# Fitting a helical minibinder to a Fic family protein

A surface that mixes hydrocarbon with charge poses a double problem: a binder must cover the nonpolar patches without stranding polar groups away from water. The target here, a Fic family protein from Bacillales, offered such a surface to a 75-residue minibinder.

Target sequence: QYVLKLPSDTTFNLMTACKINSFISYNESLEWGVLRTGNVGIHGVDYTPTIPIESEVVSTLNAIRYSEGSLTYKALKYMYYAMRTQLFWDGNKRTAIVSANAIMMLNGLGIVNISEQQLEHWNQLLSEFYETNNDEKIIQWTYDNCVHGIDY

Starting binder: MKRFTNEEKLREQLILALKYINVELEVMEALADGNDPEIIKKLRKREKELFKPLPKFMKKMANAPSPEFWKPIIQ

Predicted structure:
Amino acid sequence: QYVLKLPSDTTFNLMTACKINSFISYNESLEWGVLRTGNVGIHGVDYTPTIPIESEVVSTLNAIRYSEGSLTYKALKYMYYAMRTQLFWDGNKRTAIVSANAIMMLNGLGIVNISEQQLEHWNQLLSEFYETNNDEKIIQWTYDNCVHGIDY
Amino acid sequence: MKRFTNEEKLREQLILALKYINVELEVMEALADGNDPEIIKKLRKREKELFKPLPKFMKKMANAPSPEFWKPIIQ
């Protein structure tokens, strides 16, 4: 029913994230495809993300986009930033992962996918990341275990 | 304005792949939340339906070269 279209310049920008969240969360929350304006919690951790401010989100996404490092690293940086910030009312994990995959696939890099067998460990690393804001361990683990290349 | 065929087909395949990835994530969330097995069964049926039309590159995900990762930053 809801058709997702990606622009040719799909990248680390808020408009693309909102479009993907609209696709993911259509009619599943109070609002979809827009930055949340109220508080949300993350189950099981002692961390409450602040309400996102559009200018700060745009600035952070641009900083990631133009930083040094491989595009795969940047896609994972973006993914975990979006998860911890909780940009939307709902669908934050799915939006973040789908957004990272859109970037990686459009650039021929591969996919990122957390399997059912990896779920328990991934959630443990997520909890540590949410509480500490240190993404190094979870990004390294994700790269080593969840990123799959494309053979052309 | 018809340089589109290859690029447009690629984008359609990408959207199909993203739909499949989203359904996989729905299964993961349902498992984590302890949802009714019938809900999980319906999601897995949808997952199988989305897998069938996936582009070949998604189905051939093994053995691709590893992307450059952490080159200047990590340890």

The binder began with its first helix lying across the site and its third helix adding nonpolar contacts. A script chose the substitutions, and each variant was made from the best design so far and compared with it. Nothing was tested at the bench: all structures and effects on binding are model predictions.

## 1. E26R

Reversing this charge in helix 1 left the ranking essentially unchanged, and the starting design was retained. Binder E26 had formed a salt bridge with target R94. In a shifted pose, the arginine paired with target E28 instead, while still lying against R94. The new attraction may have been offset by the lost bridge and the neighboring positive charges.

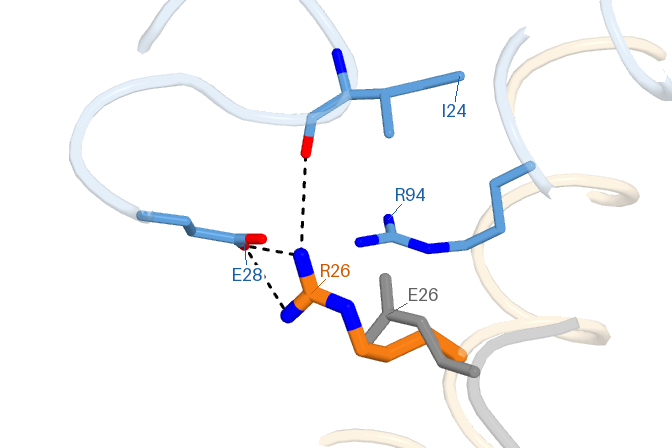
E26R beside target I24, E28 and R94, with the old side chain gray, the new one orange and target residues blue. Dashes in these pictures mark polar contacts in a single prediction; the text goes by what most predictions agree on, which may be fewer bonds.

## 2. L10R and I15E

This variant ranked higher, and both helix 1 substitutions were carried forward. Position 10 had no persistent target contact before or after. Position 15, which had grazed target L4 and L6, now also brushed K5, a plausible partner for glutamate. The pose moved, and binder R11 lost its packing and backbone hydrogen bond to target S8. These contacts did not explain the gain.

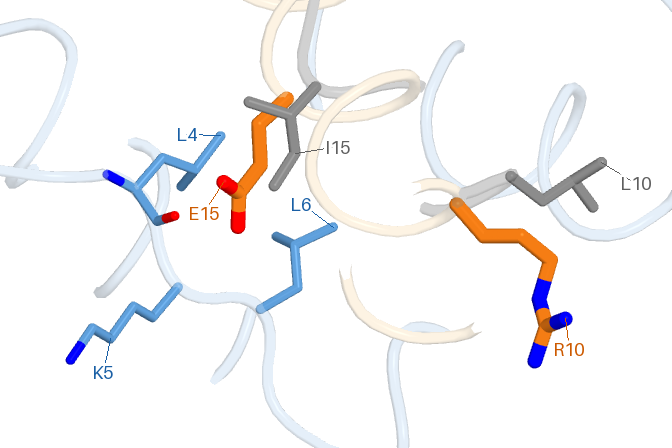
L10R and I15E with target L4, K5 and L6.

## 3. I21P and M28Y

Together these substitutions ranked far lower, and the complex could not be modelled reliably. In helix 1, I21 had rested on target N101, and M28 on target I114 and L119. Proline lacks the amide hydrogen that a helix needs, while tyrosine is bulkier and stiffer than methionine. Either could have disrupted the fit.

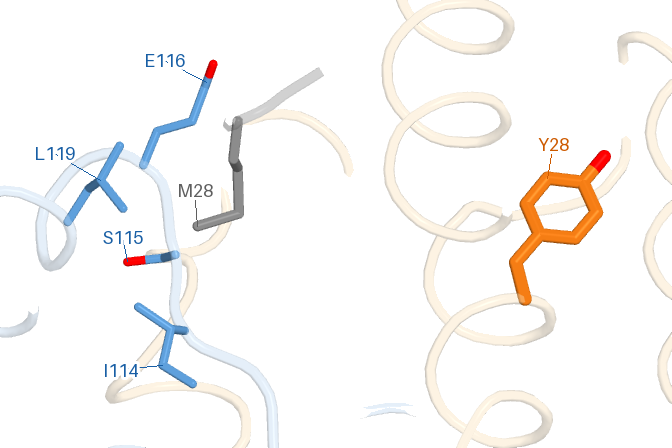
M28Y laid onto the earlier design's pose, near target I114, S115, E116 and L119.

## 4. L25I and I73L

Exchanging these isomers gave a much lower rank and no dependable binding geometry. L25, in helix 1, had lain against target R94 and I97, whereas I73, in a loop, had no lasting contact. Isoleucine branches closer to the backbone and might have fitted poorly at 25, although the loop change could also have contributed.

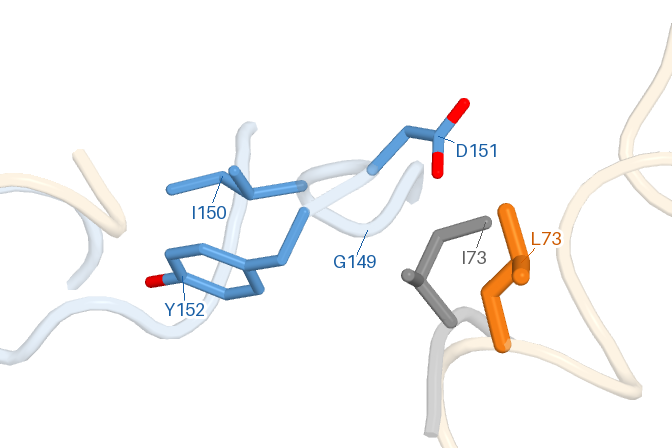
I73L near target G149, I150, D151 and Y152.

## 5. L25Q and E26D

The variant ranked lower and was set aside. Binder Q25 still packed against target R94 and I97, and D26 kept the salt bridge to R94. Binder N22, however, lost its hydrogen bond to R94 while settling against target I24, and the binder's tail gained contacts with target Y143 and L109. The lost bond, or a polar amide replacing leucine's hydrocarbon, may have outweighed those additions.

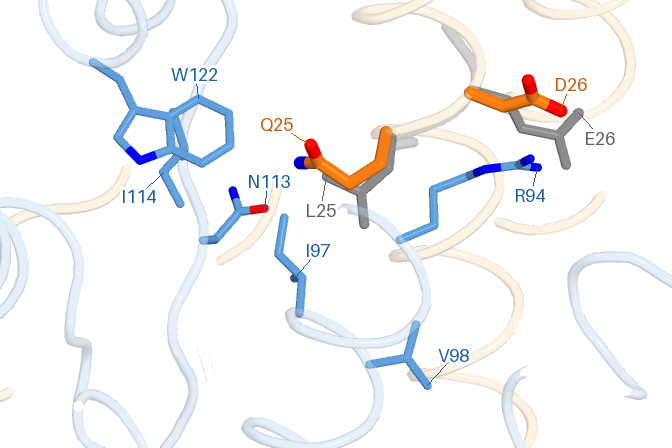
L25Q and E26D among target R94, I97, V98, N113, I114 and W122.

## 6. N22Q and L25I

This pair ranked far below the best design so far, with the binder's placement uncertain. In helix 1, N22 had hydrogen-bonded to target R94, and L25 had covered R94 and I97. Glutamine's extra methylene could have misplaced the amide. L25I had now appeared in two large drops, which cast suspicion on it without isolating it.

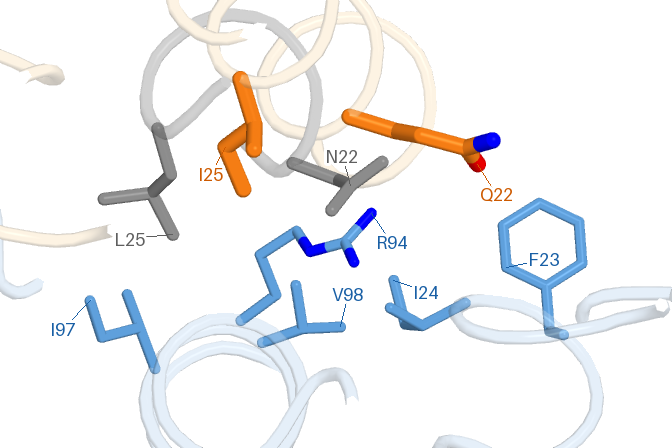
N22Q and L25I with target F23, I24, R94, I97 and V98.

## 7. R44F and F57I

A far lower rank followed, and no convincing complex emerged. R44, in helix 2, had formed a salt bridge with target E116, which phenylalanine cannot do. F57, in helix 3, had set its ring against target M105 and I150, a surface that the smaller isoleucine might cover less well. The two effects could not be separated.

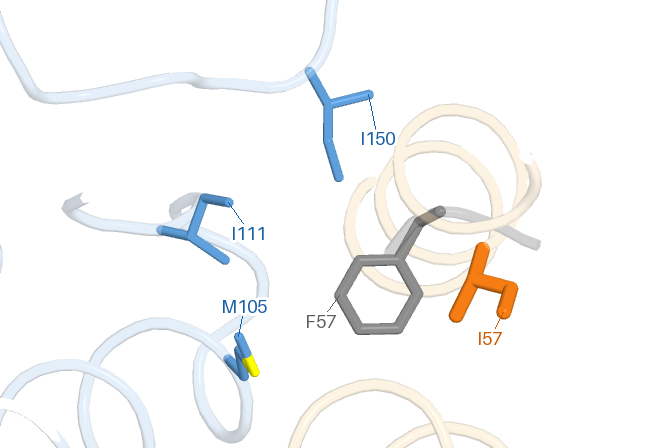
F57I beside target M105, I111 and I150.

## 8. N22E and V27N

These helix 1 substitutions ranked lower and left the pose in doubt. Binder N22 had hydrogen-bonded to target R94, while V27 had only skimmed target E116. Glutamate complements arginine in charge but may have been too long here. Asparagine, a poor helix former, could also have been costly at 27.

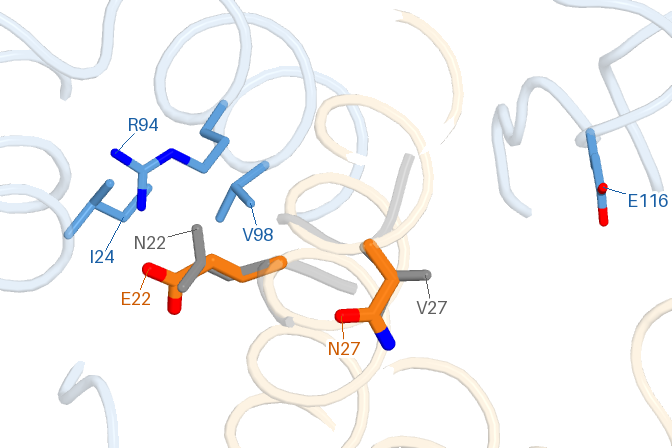
N22E and V27N with target I24, R94, V98 and E116.

## 9. N22F

On its own, N22F ranked lower, again without a trustworthy pose. The ring offered no oxygen to accept the hydrogen bond from target R94, and it added considerable bulk. Together with the glutamine and glutamate variants, this suggested that position 22 suited a short polar side chain.

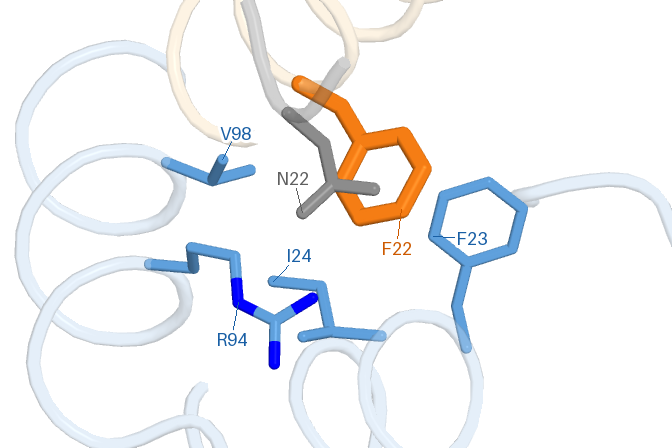
N22F near target F23, I24, R94 and V98.

## 10. E26R and M28Q

The combination ranked higher and became the best design so far. Binder R26 again gave up the bridge to target R94 for one to target E28, remaining near R94's positive charge. Methionine at binder position 28 had packed on target I114 and L119; glutamine kept the L119 contact and hydrogen-bonded to the I114 backbone. The pose shifted, and binder R11 regained its bond to the target S8 backbone.

E26R alone had made little difference, so the new amide was a plausible source of the gain. That earlier comparison lacked L10R and I15E, however, and M28Q was never tried alone.

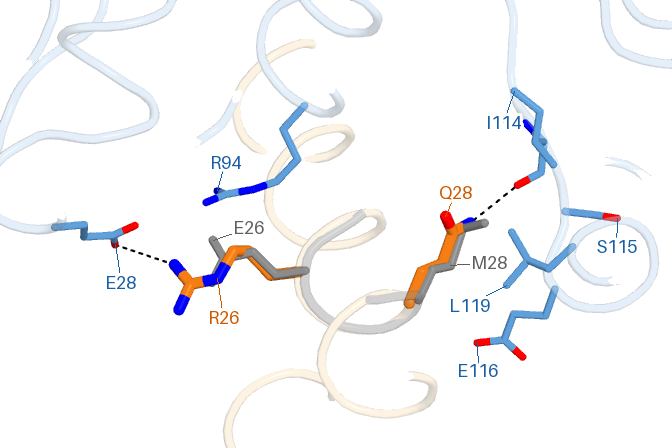
E26R and M28Q with target E28, R94, I114, S115, E116 and L119.

## 11. L18E and K60R

With these substitutions the design ranked much lower and could not be placed with confidence. L18, in helix 1, had nestled among target L4, L6, V98, N101, A102 and M105. Burying a carboxylate in such a largely nonpolar pocket means stripping away its water for little return. That seemed a likelier cause than the conservative change in helix 3, where K60 had scarcely reached target D151.

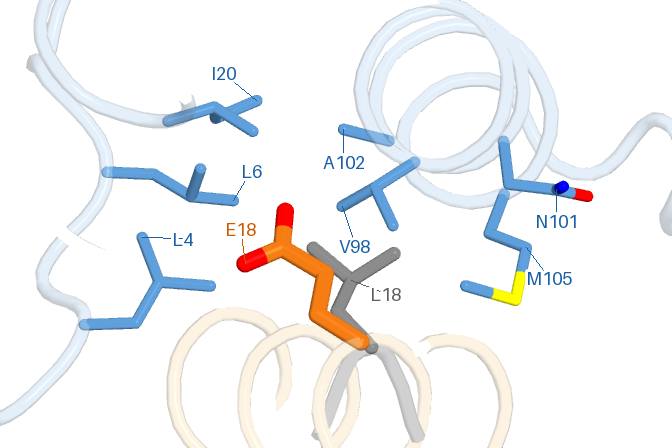
L18E laid onto the earlier design's pose, among target L4, L6, V98, N101, A102 and M105.

## 12. L25A and P72V

This variant ranked lower. Alanine at binder position 25 still touched target R94 but no longer reached I97. In the binder's terminal loop, valine lost the faint contact that P72 had made with target Y143. Reduced nonpolar coverage at 25 was a reasonable explanation, though removing proline may also have loosened the loop.

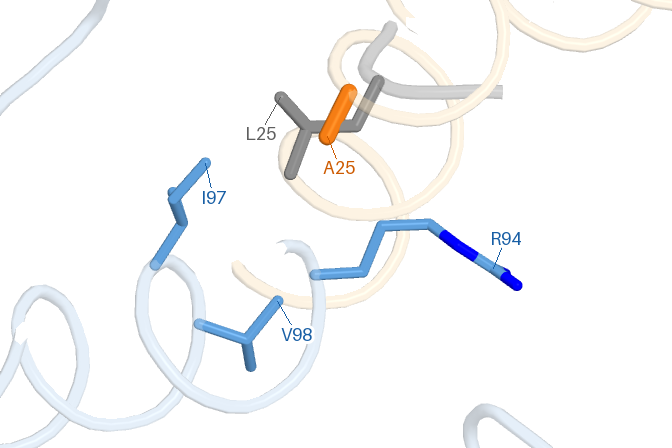
L25A beside target R94, I97 and V98.

## 13. N22D and N35A

The pair ranked higher, and both substitutions were kept. At binder position 22, the hydrogen bond to target R94 became a salt bridge, and packing moved from target F23 to I24. Binder R26 also gained a hydrogen bond to the I24 backbone. Loop position 35 stayed out of steady contact. Aspartate probably helped by adding charge at asparagine's length, consistent with the poorer showing of larger residues, but N35A may have contributed indirectly.

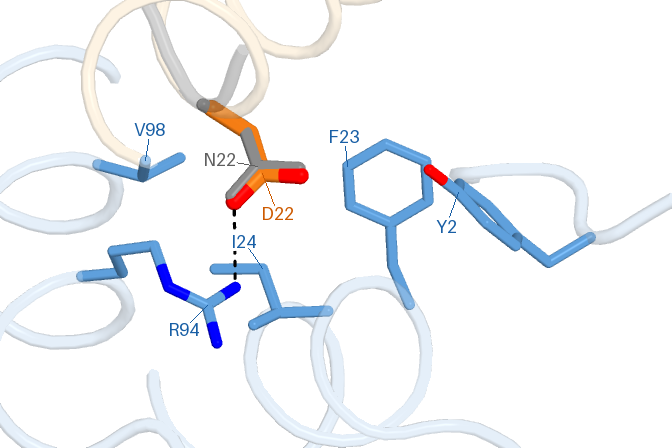
N22D with target Y2, F23, I24, R94 and V98.

## 14. L25D and P67S

Here the design ranked far lower, and its pose was unresolved. Binder L25 had packed against target R94 and I97, and loop residue P67 against target D144. Despite the nearby arginine, aspartate may have been a poor replacement on a patch that seemed to need leucine's hydrocarbon bulk and shape. Losing the rigid proline remained another possible cause.

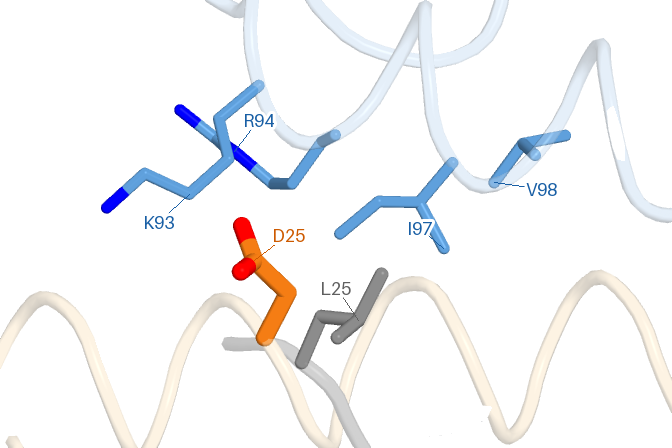
L25D near target K93, R94, I97 and V98.

## 15. R46S and K71L

The variant ranked about level with the best design so far and was not adopted. Position 46, in helix 2, had no sustained contact in either form. Loop residue K71 had packed on target Y143 and shared a backbone hydrogen bond with it, whereas leucine merely brushed target V147. The Y143 interaction thus appeared dispensable.

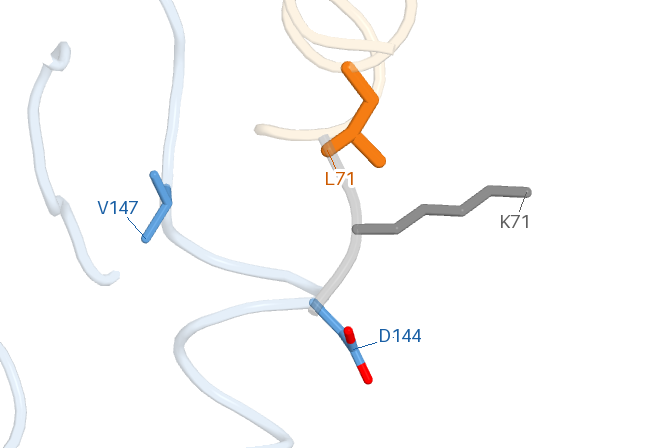
K71L near target D144 and V147, with the old binder laid onto the new pose.

## 16. L14I

This single helix 1 substitution ranked higher and was retained. Isoleucine kept leucine's packing on target M105 and L106 but lost that on L6. Elsewhere, binder R11 came to rest on target L106, and binder P67 on target H148. The gain belonged to L14I, perhaps because its different branching let neighboring parts of the interface settle more closely.

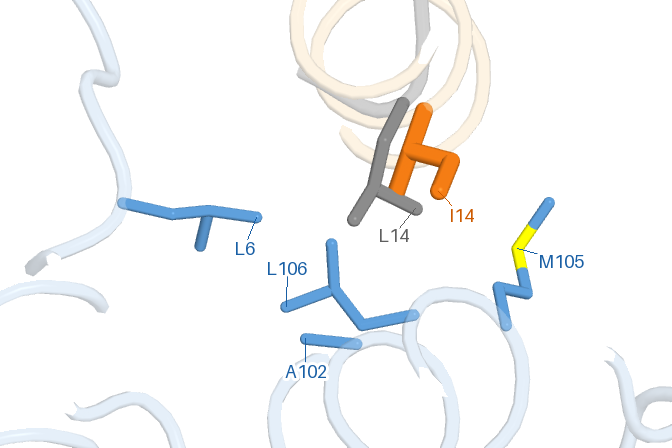
L14I with target L6, A102, M105 and L106.

## The resulting design and the target's preferences

The best design overall carried L10R, L14I, I15E, N22D, E26R, M28Q and N35A. It ranked far higher than the start, with a confidently predicted interface.

Final binder: MKRFTNEEKRREQIELALKYIDVELRVQEALADGADPEIIKKLRKREKELFKPLPKFMKKMANAPSPEFWKPIIQ

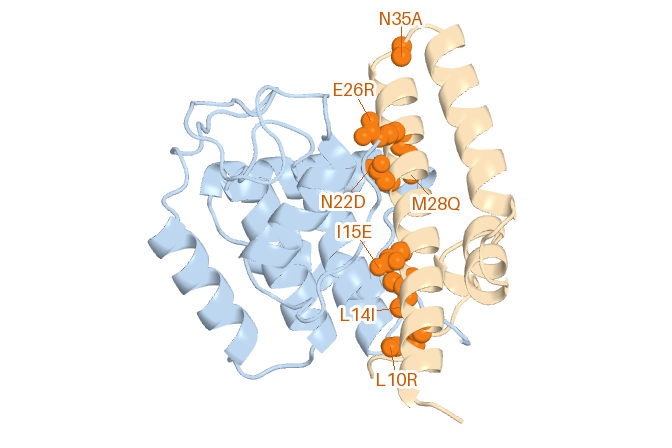
The whole final complex, with the target pale blue, the binder pale orange and side chains that differ from the start as orange spheres.

The predictions favored a nonpolar stripe along binder helix 1: I14 on target M105 and L106, L18 in the pocket around target V98 and A102, I21 on target N101, and L25 on target I97 and R94. In helix 3, F57 and M61 extended this cover toward target I111 and I150.

Around the stripe, they favored polar groups of suitable reach. Binder D22 and E29 paired with target R94, binder R26 with target E28, and binder E15 with target K5. Binder R10 and R11 hydrogen-bonded to the target backbone. Glutamine suited binder position 28, although only its packing on target L119 persisted in the final model.

The predictions argued against charge at binder position 18, side chains larger than asparagine or aspartate at 22, and every replacement tried for L25. Proline within helix 1 and the joint loss of R44 and F57 were also suspect. Since most of these changes came in pairs, the individual cautions remain inferences.